# Mutating a minibinder against ribosomal protein L30

The starting design was a helical minibinder of 75 residues, modelled with its second and third helices against bacterial 50S ribosomal protein L30.

Target sequence: MELRRGRRRRVASKKLKLQLTRSLIGLSPKQEATVRALGLRHINQVVVHEDTATIRGMIAKVPHVLRVNHEA

Starting binder sequence: SLSAFFASLSKEELDEAMTRLSEMFISLVREGLRSGLLSKRQAKMFDRLFNKYGNDPEAAFIIVMGLESTIRRNQ

This is the structural model for those sequences.
């Protein structure tokens, strides 16, 4: 007797897709260092990071220059 | 042409060019303001242009060159 279960659920995203949406001109040196530490070097550049408390803390320091989405 | 130049770049080369143009832009605005050769109004205008059009390498290059020219004229 063959019992069929549904397909595995897709794993919930554990990653964040970050995009730099403004130039660094208006940022303090500390904020600029945070953006660069996220791996963002130019406008509209996109990077992917693990969704961790550390990454979320960095995002919170510069929310006005980032767009954040979940990566599938 | 400028368009052909950017079209010939690999993805990695284009990313490096955009990084360099961004660094030049930021440096020129900051130094222009510090030296008084760029007004706050001019700096705002160039920043707005770069934010709006700077994702296009050709436009980014033109904006950086225009900024450099503006500063040079004011020396």
């Amino acid at each position: 007797m063959e019992l069929r279960r549904g397909r595995r659920r897709r794993v919930a995203s554990k990653k964040l897709k970050l995009q730099l949406t403004r130039s660094l001109i208006g940022l303090s040196p500390k904020q600029e260092a945070t953006v660069r530490a996220l791996g963002l070097r130019h406008i509209n550049q996109v990077v992917v990071h693990e969704d961790t408390a550390t990454i979320r803390g960095m995002i919170a320091k510069v929310p006005h220059v980032l767009r954040v989405n979940h990566e599938a | 042409s400028l368009s052909a130049f950017f079209a010939s770049l690999s993805k990695e080369e284009l990313d490096e060019a955009m990084t360099r143009l961004s660094e030049m832009f930021i440096s020129l605005v900051r130094e222009g303001l510090r030296s008084g050769l760029l007004s706050k109004r001019q700096a705002k205008m160039f920043d707005r242009l770069f934010n709006k059009y700077g994702n296009d390498p050709e436009a980014a290059f033109i904006i950086v060159m225009g900024l450099e020219s503006t500063i040079r004229r004011n020396q």

On binder helix 2, Asp15, Glu16, Met18, Thr19 and Ser22 gathered around the target's loop residues Arg41 and His42. Further along, Phe25, Ile26 and Val29 covered target Ile25, while Arg30 paired with target Glu32. From helix 3, Asp47 and Asn51 hydrogen bonded to target Ser23.

All structures and effects here came from comparing computed models, and none was measured. Each design was made from the template, meaning the best binder so far.

## Design 1

With aspartate 15 mutated to tryptophan and threonine 19 to proline, the template became a far weaker predicted binder. Asp15 had formed a salt bridge with target Arg41 and a hydrogen bond with His42, and Thr19 had rested against that arginine. The variant could not be placed reliably. Losing the charge or putting proline inside a helix could each have been responsible.

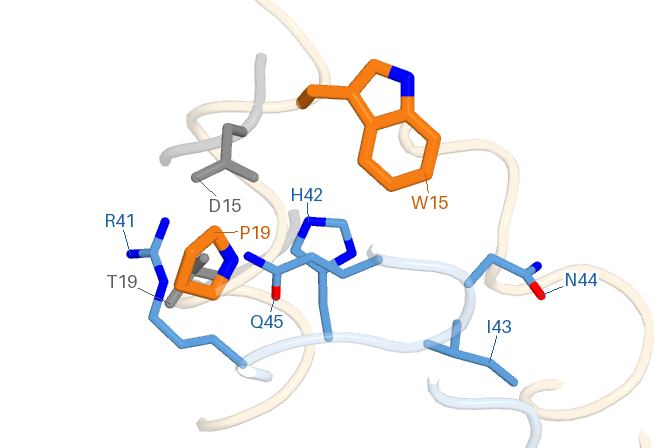
Aspartate 15 to tryptophan and threonine 19 to proline are overlaid on the template's pose near target Arg41 and His42, with old side chains gray, new ones orange and target residues blue. Here and below, any dashes link polar atoms that lie close in one sampled model; some don't hold up in repeat predictions, and the text doesn't count them.

## Design 2

The aspartate 15 to tyrosine variant was predicted to bind far more weakly than the template. No dependable binding arrangement emerged, and this time a single mutation was enough. A bulky, neutral ring presumably could not replace a small carboxylate beside target Arg41 and His42.

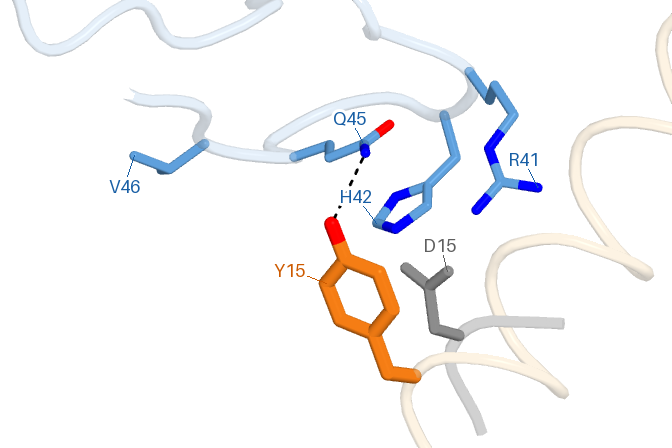
Aspartate 15 to tyrosine is shown with target Arg41 and His42.

## Design 3

Changing threonine 19 to serine and leucine 37 to lysine left predicted binding about the same, so neither was kept. Ser19 still leaned on target Arg41, and loop position 37 had no lasting target contact either way. Binder Ser22 gained a hydrogen bond to the Arg41 backbone, perhaps offsetting the salt bridge that binder Asp15 lost.

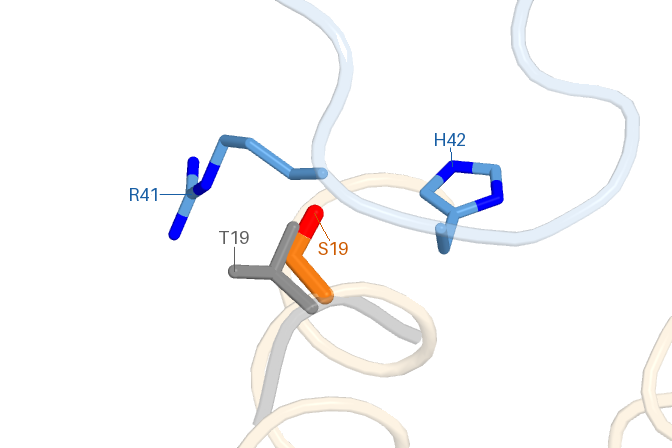
Threonine 19 to serine appears beside target Arg41 and His42.

## Design 4

Mutating threonine 19 to glutamate and arginine 30 to valine was computed to be very unfavorable for binding. The binder's placement became uncertain. Valine could reproduce neither Arg30's salt bridge to target Glu32 nor its hydrogen bond to the backbone of target Leu24, a plausible cost, though Glu19 may also have contributed.

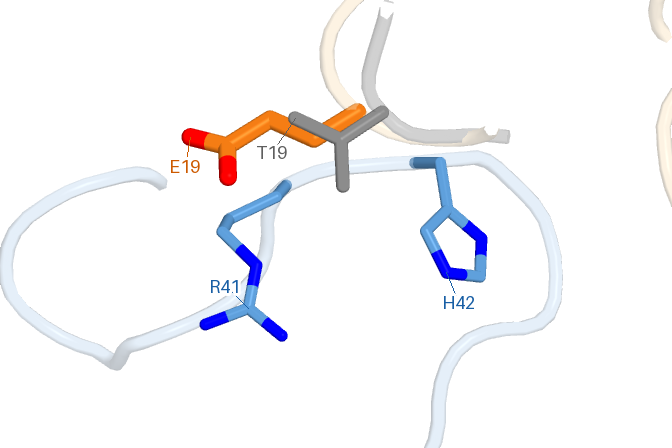
Threonine 19 to glutamate is drawn with target Arg41 and His42.

## Design 5

For aspartate 15 to glutamate with asparagine 51 to histidine, predicted binding deteriorated sharply. Asn51 had hydrogen bonded to the backbone of target Ser23 and lain against Ile43. Both replacements were larger and may have upset closely spaced polar contacts, but there was no trustworthy complex to inspect.

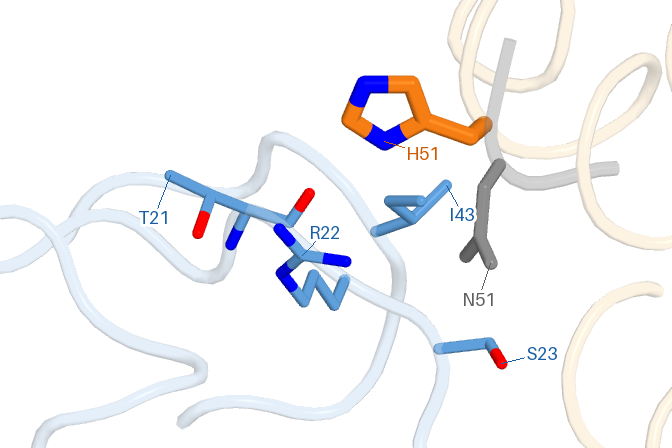
Asparagine 51 to histidine is shown near target Arg22, Ser23 and Ile43.

## Design 6

Once threonine 19 went to serine and arginine 30 to lysine, the modelled interaction was greatly strengthened, and this became the template. Lys30 kept the salt bridge to target Glu32 but gave up the hydrogen bond to Leu24. As in design 3, binder Ser22 gained a bond to the backbone of target Arg41 while binder Asp15 lost its salt bridge. That earlier neutral result pointed toward lysine as the useful change, although it was never tested alone and the contacts did not explain the gain.

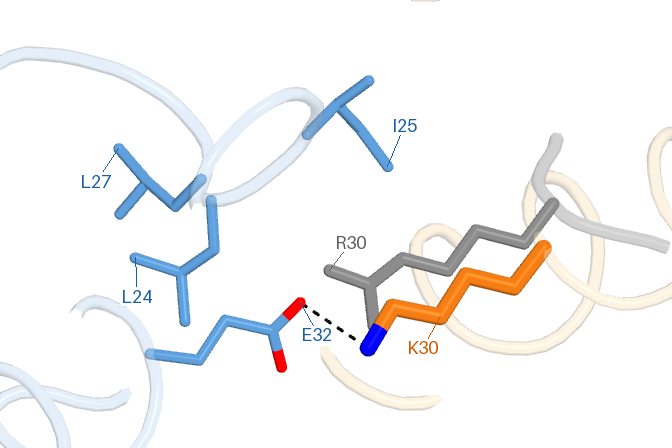
Arginine 30 to lysine appears with target Leu24, Ile25 and Glu32.

## Design 7

Carrying glutamate 16 to arginine and phenylalanine 50 to asparagine, the binder was expected to be far weaker than the template. Position 16 lost its salt bridge to target Arg41, whose charge it now shared. On helix 3, Phe50 had packed against target Ile43, whereas asparagine only grazed Ile43 and Ser23. Either the charge reversal or the lost hydrophobic cover could have mattered.

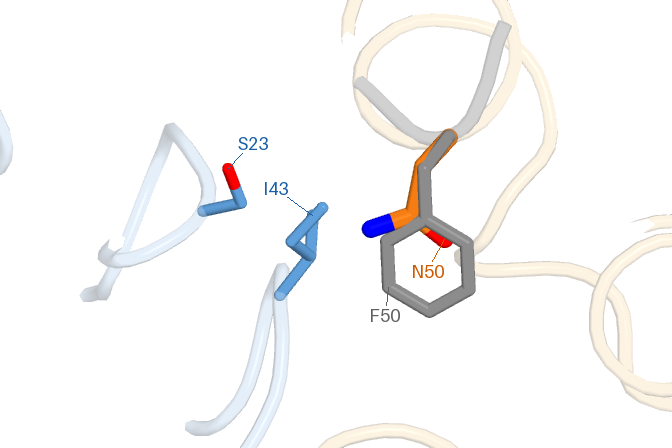
Phenylalanine 50 to asparagine is shown beside target Ser23 and Ile43.

## Design 8

The variant with glutamate 23 to aspartate and alanine 43 to valine was a stronger predicted binder than the template, and replaced it. Glu23 had only brushed target Arg36, but the shorter aspartate formed salt bridges with both Arg36 and Arg41. Binder Val43 made marginal contact with target Ile25, which alanine had not steadily reached. Charge pairing, extra hydrophobic bulk or both may have helped.

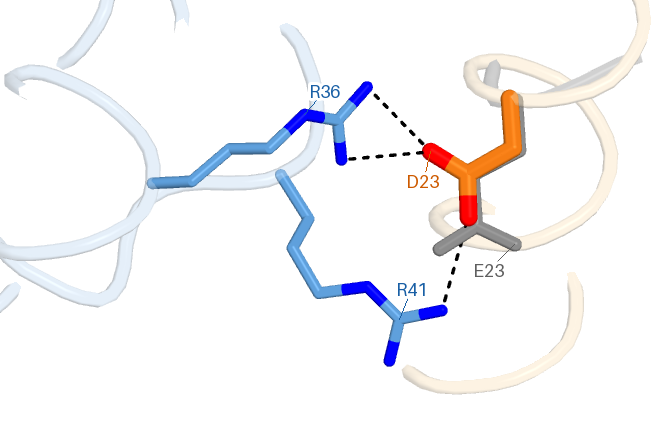
Glutamate 23 to aspartate is drawn with target Arg36 and Arg41.

## Design 9

Swapping glutamate 16 to arginine and aspartate 47 to glutamate left a far weaker predicted binder, with no reliable position on the target. Asp47 had hydrogen bonded to target Ser23 and sat against Ile25, a fit that an extra methylene might have spoiled. The charge reversal near target Arg41 was also a possible cause.

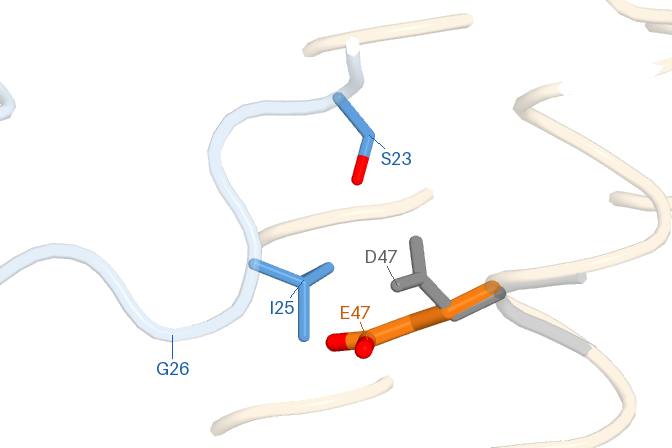
Aspartate 47 to glutamate is overlaid on the template's pose near target Ser23, Ile25 and Gly26.

## Design 10

Phenylalanine 25 to leucine with lysine 30 to serine was strongly unfavorable for modelled binding. Leucine still met target Ile25, but serine lost the salt bridge to target Glu32. That missing charge pair was the more visible explanation, though removing the aromatic ring may have had its own cost.

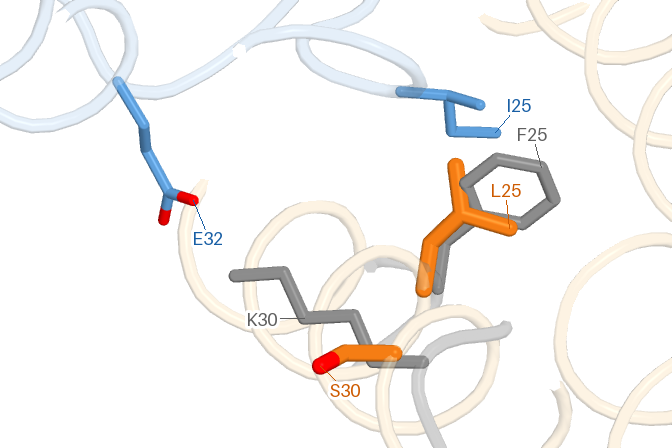
Phenylalanine 25 to leucine and lysine 30 to serine appear with target Ile25 and Glu32.

## Design 11

For the aspartate 23 to proline variant, binding was predicted to deteriorate severely, and no convincing complex formed. Proline removed the carboxylate that had paired with target Arg36 and Arg41. Lacking a backbone amide hydrogen, it probably also disturbed the middle of helix 2.

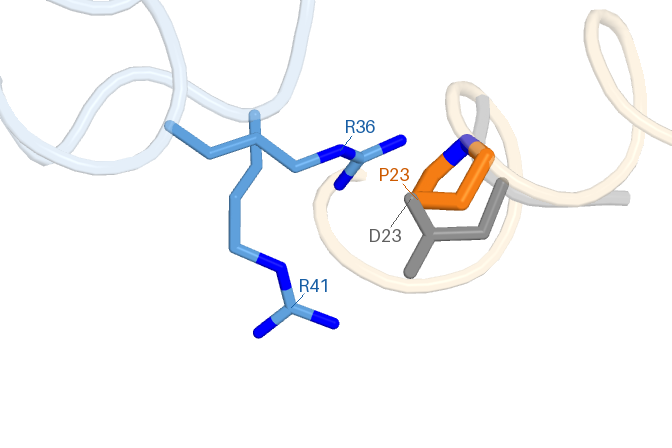
Aspartate 23 to proline is overlaid on the template's pose beside target Arg36 and Arg41.

## Design 12

Once arginine 20 was mutated to tryptophan, the computed interaction was undermined. Neither side chain held a consistent target contact, but binder Asp23, a helical turn away, lost its salt bridge to target Arg41. The effect therefore seemed indirect.

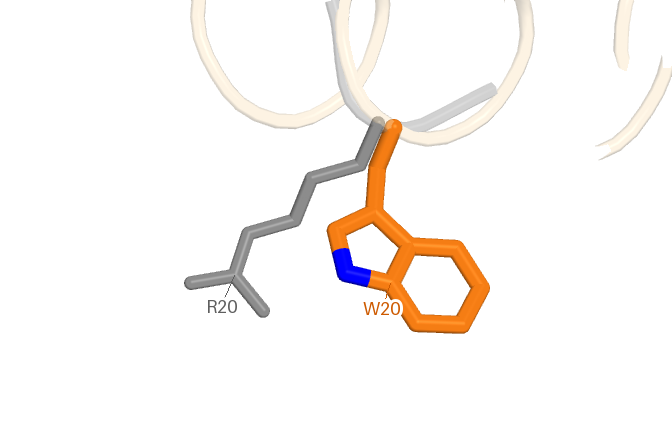
Arginine 20 to tryptophan is shown with no target residue near enough to draw.

## Design 13

As a variant of the template, alanine 60 to glutamine was a stronger predicted binder, and it was carried forward. On helix 4, alanine had made no regular target contact, and glutamine just skimmed target Ile43. However, binder Asn51 regained its packing against Ile43, and binder Asn55 went from touching target Asn44 to hydrogen bonding with it. Glutamine may have helped by settling those residues.

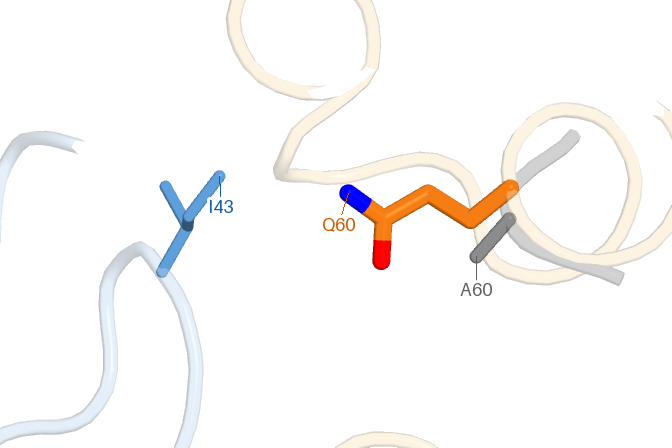
Alanine 60 to glutamine is drawn with target Ile43.

## Design 14

The variant combining phenylalanine 25 to leucine with lysine 30 to leucine was modelled as far weaker than the template. Contact with target Ile25 survived, while the salt bridge to Glu32 disappeared. This echoed design 10 and suggested that position 30 needed its charge, but both designs carried Leu25, so the causes remained entangled.

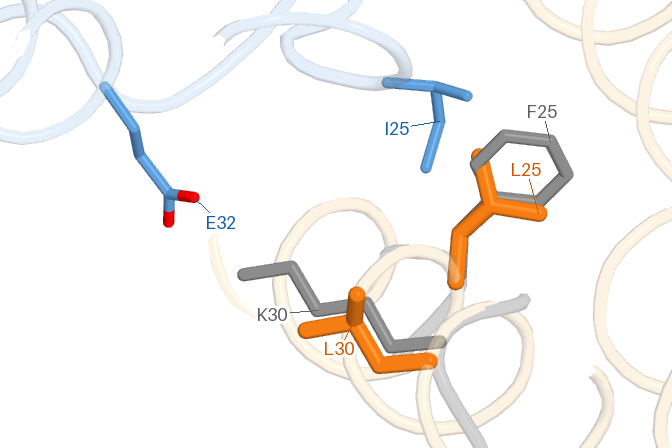
Phenylalanine 25 to leucine and lysine 30 to leucine are shown with target Ile25 and Glu32.

## Design 15

Returning aspartate 23 to glutamate left an about equally good predicted binder, and the template kept aspartate. Glutamate paired with target Arg41 but not Arg36. The Arg36 bridge thus looked dispensable here, a reason not to credit aspartate alone for design 8.

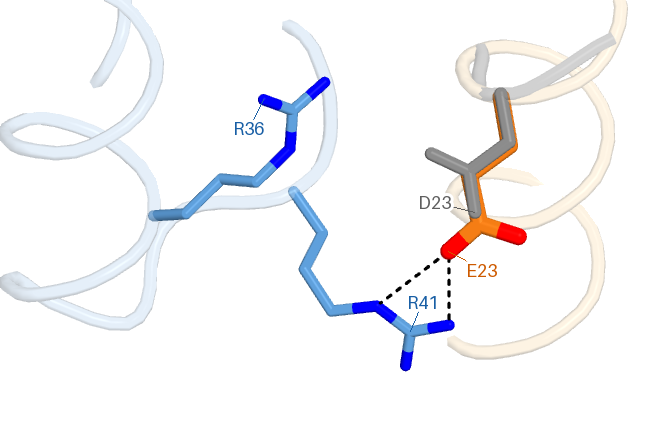
Aspartate 23 to glutamate appears beside target Arg36 and Arg41.

## Design 16

Glutamate 16 to isoleucine was roughly neutral for computed binding and was not adopted. The salt bridge to target Arg41 vanished without a replacement, perhaps tolerably because binder Asp23 also served that arginine. The large losses in designs 7 and 9 therefore more likely reflected the added positive charge or the accompanying mutations, although their templates differed.

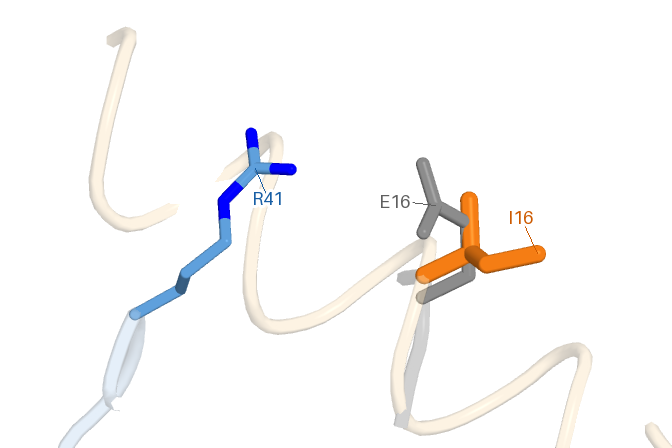
Glutamate 16 to isoleucine is shown with target Arg41.

## Design 17

For serine 22 to glutamine with phenylalanine 50 to aspartate, expected binding fell steeply. Gln22 lay against target Arg41 and His42 without serine's hydrogen bond to the backbone. Asp50 bonded to target Ser23 but abandoned Ile43. Binder Asn51 also left Ile43, and binder Asn55 slipped from hydrogen bonding to simple contact with target Asn44. The new polar contact apparently could not repay these losses.

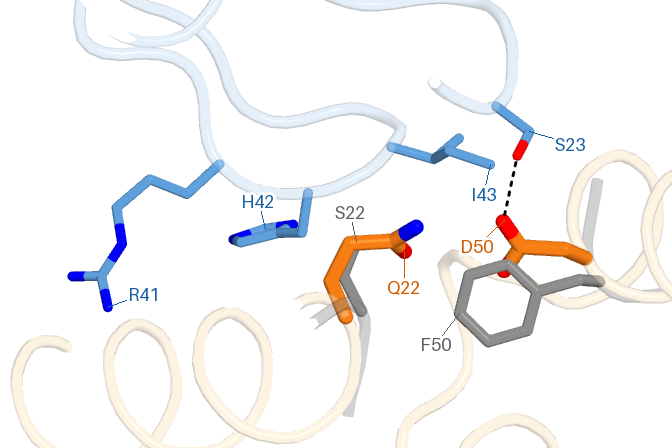
Serine 22 to glutamine and phenylalanine 50 to aspartate appear with target Ser23, Arg41, His42 and Ile43.

## Design 18

Once asparagine 51 went to tryptophan and asparagine 55 to threonine, the predicted interaction was badly undermined. Trp51 spread across target Leu20, Arg22, Ser23 and Ile43 but lost the hydrogen bond to the Ser23 backbone. Thr55 scarcely reached target Asn44, the former hydrogen bond partner. Broader contact seemed a poor substitute for well-placed amides.

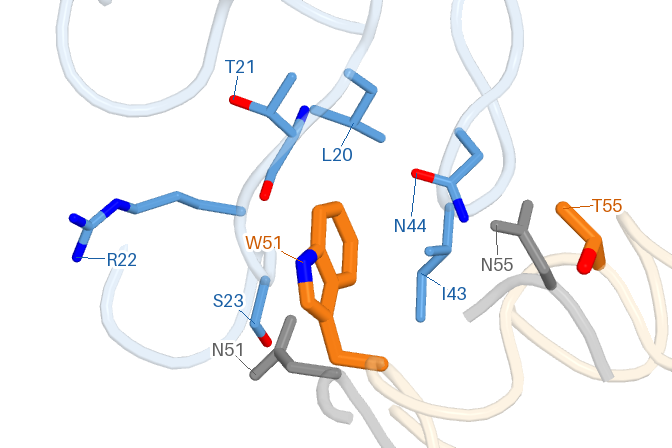
Asparagine 51 to tryptophan and asparagine 55 to threonine are drawn with target Leu20, Arg22, Ser23, Ile43 and Asn44.

## The final design and what the target favored

Design 13 was the best overall, with a confidently modelled interface and far better predicted binding than the start. It carried threonine 19 to serine, glutamate 23 to aspartate, arginine 30 to lysine, alanine 43 to valine and alanine 60 to glutamine.

Final binder sequence: SLSAFFASLSKEELDEAMSRLSDMFISLVKEGLRSGLLSKRQVKMFDRLFNKYGNDPEAQFIIVMGLESTIRRNQ

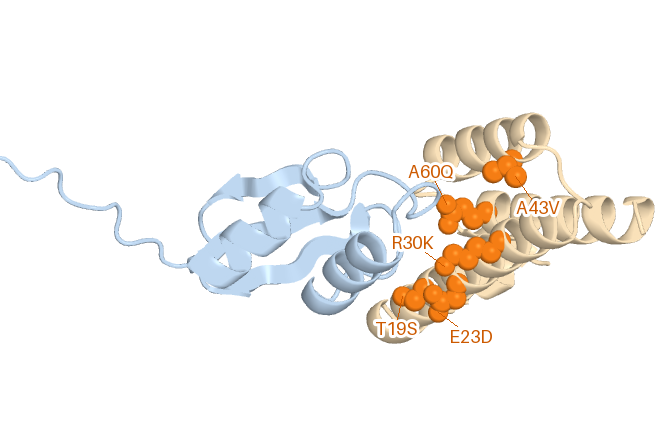
The final complex is shown with the target pale blue, the binder pale orange and side chains that differ from the start as orange spheres.

On binder helix 2, the predictions favored aspartate at 15 by target His42, small serines at 19 and 22 by target Arg41, either acid at 23, and lysine at 30 opposite target Glu32. Hydrophobic Phe25, Ile26 and Val29 covered target Ile25, though the last two were never varied. Beyond that helix, they favored keeping binder Phe50 on target Ile43 and binder Asp47, Asn51 and Asn55 for hydrogen bonds to target Ser23 and Asn44, with glutamine at 60 in support.

Binder position 16 could lose its charge, but the predictions disfavored aromatics at 15 and 20 and proline within helix 2. On the less certain evidence of paired mutations, they also argued against arginine at 16, an uncharged residue at 30, a small polar residue at 50, and larger side chains at 22, 47 and 51.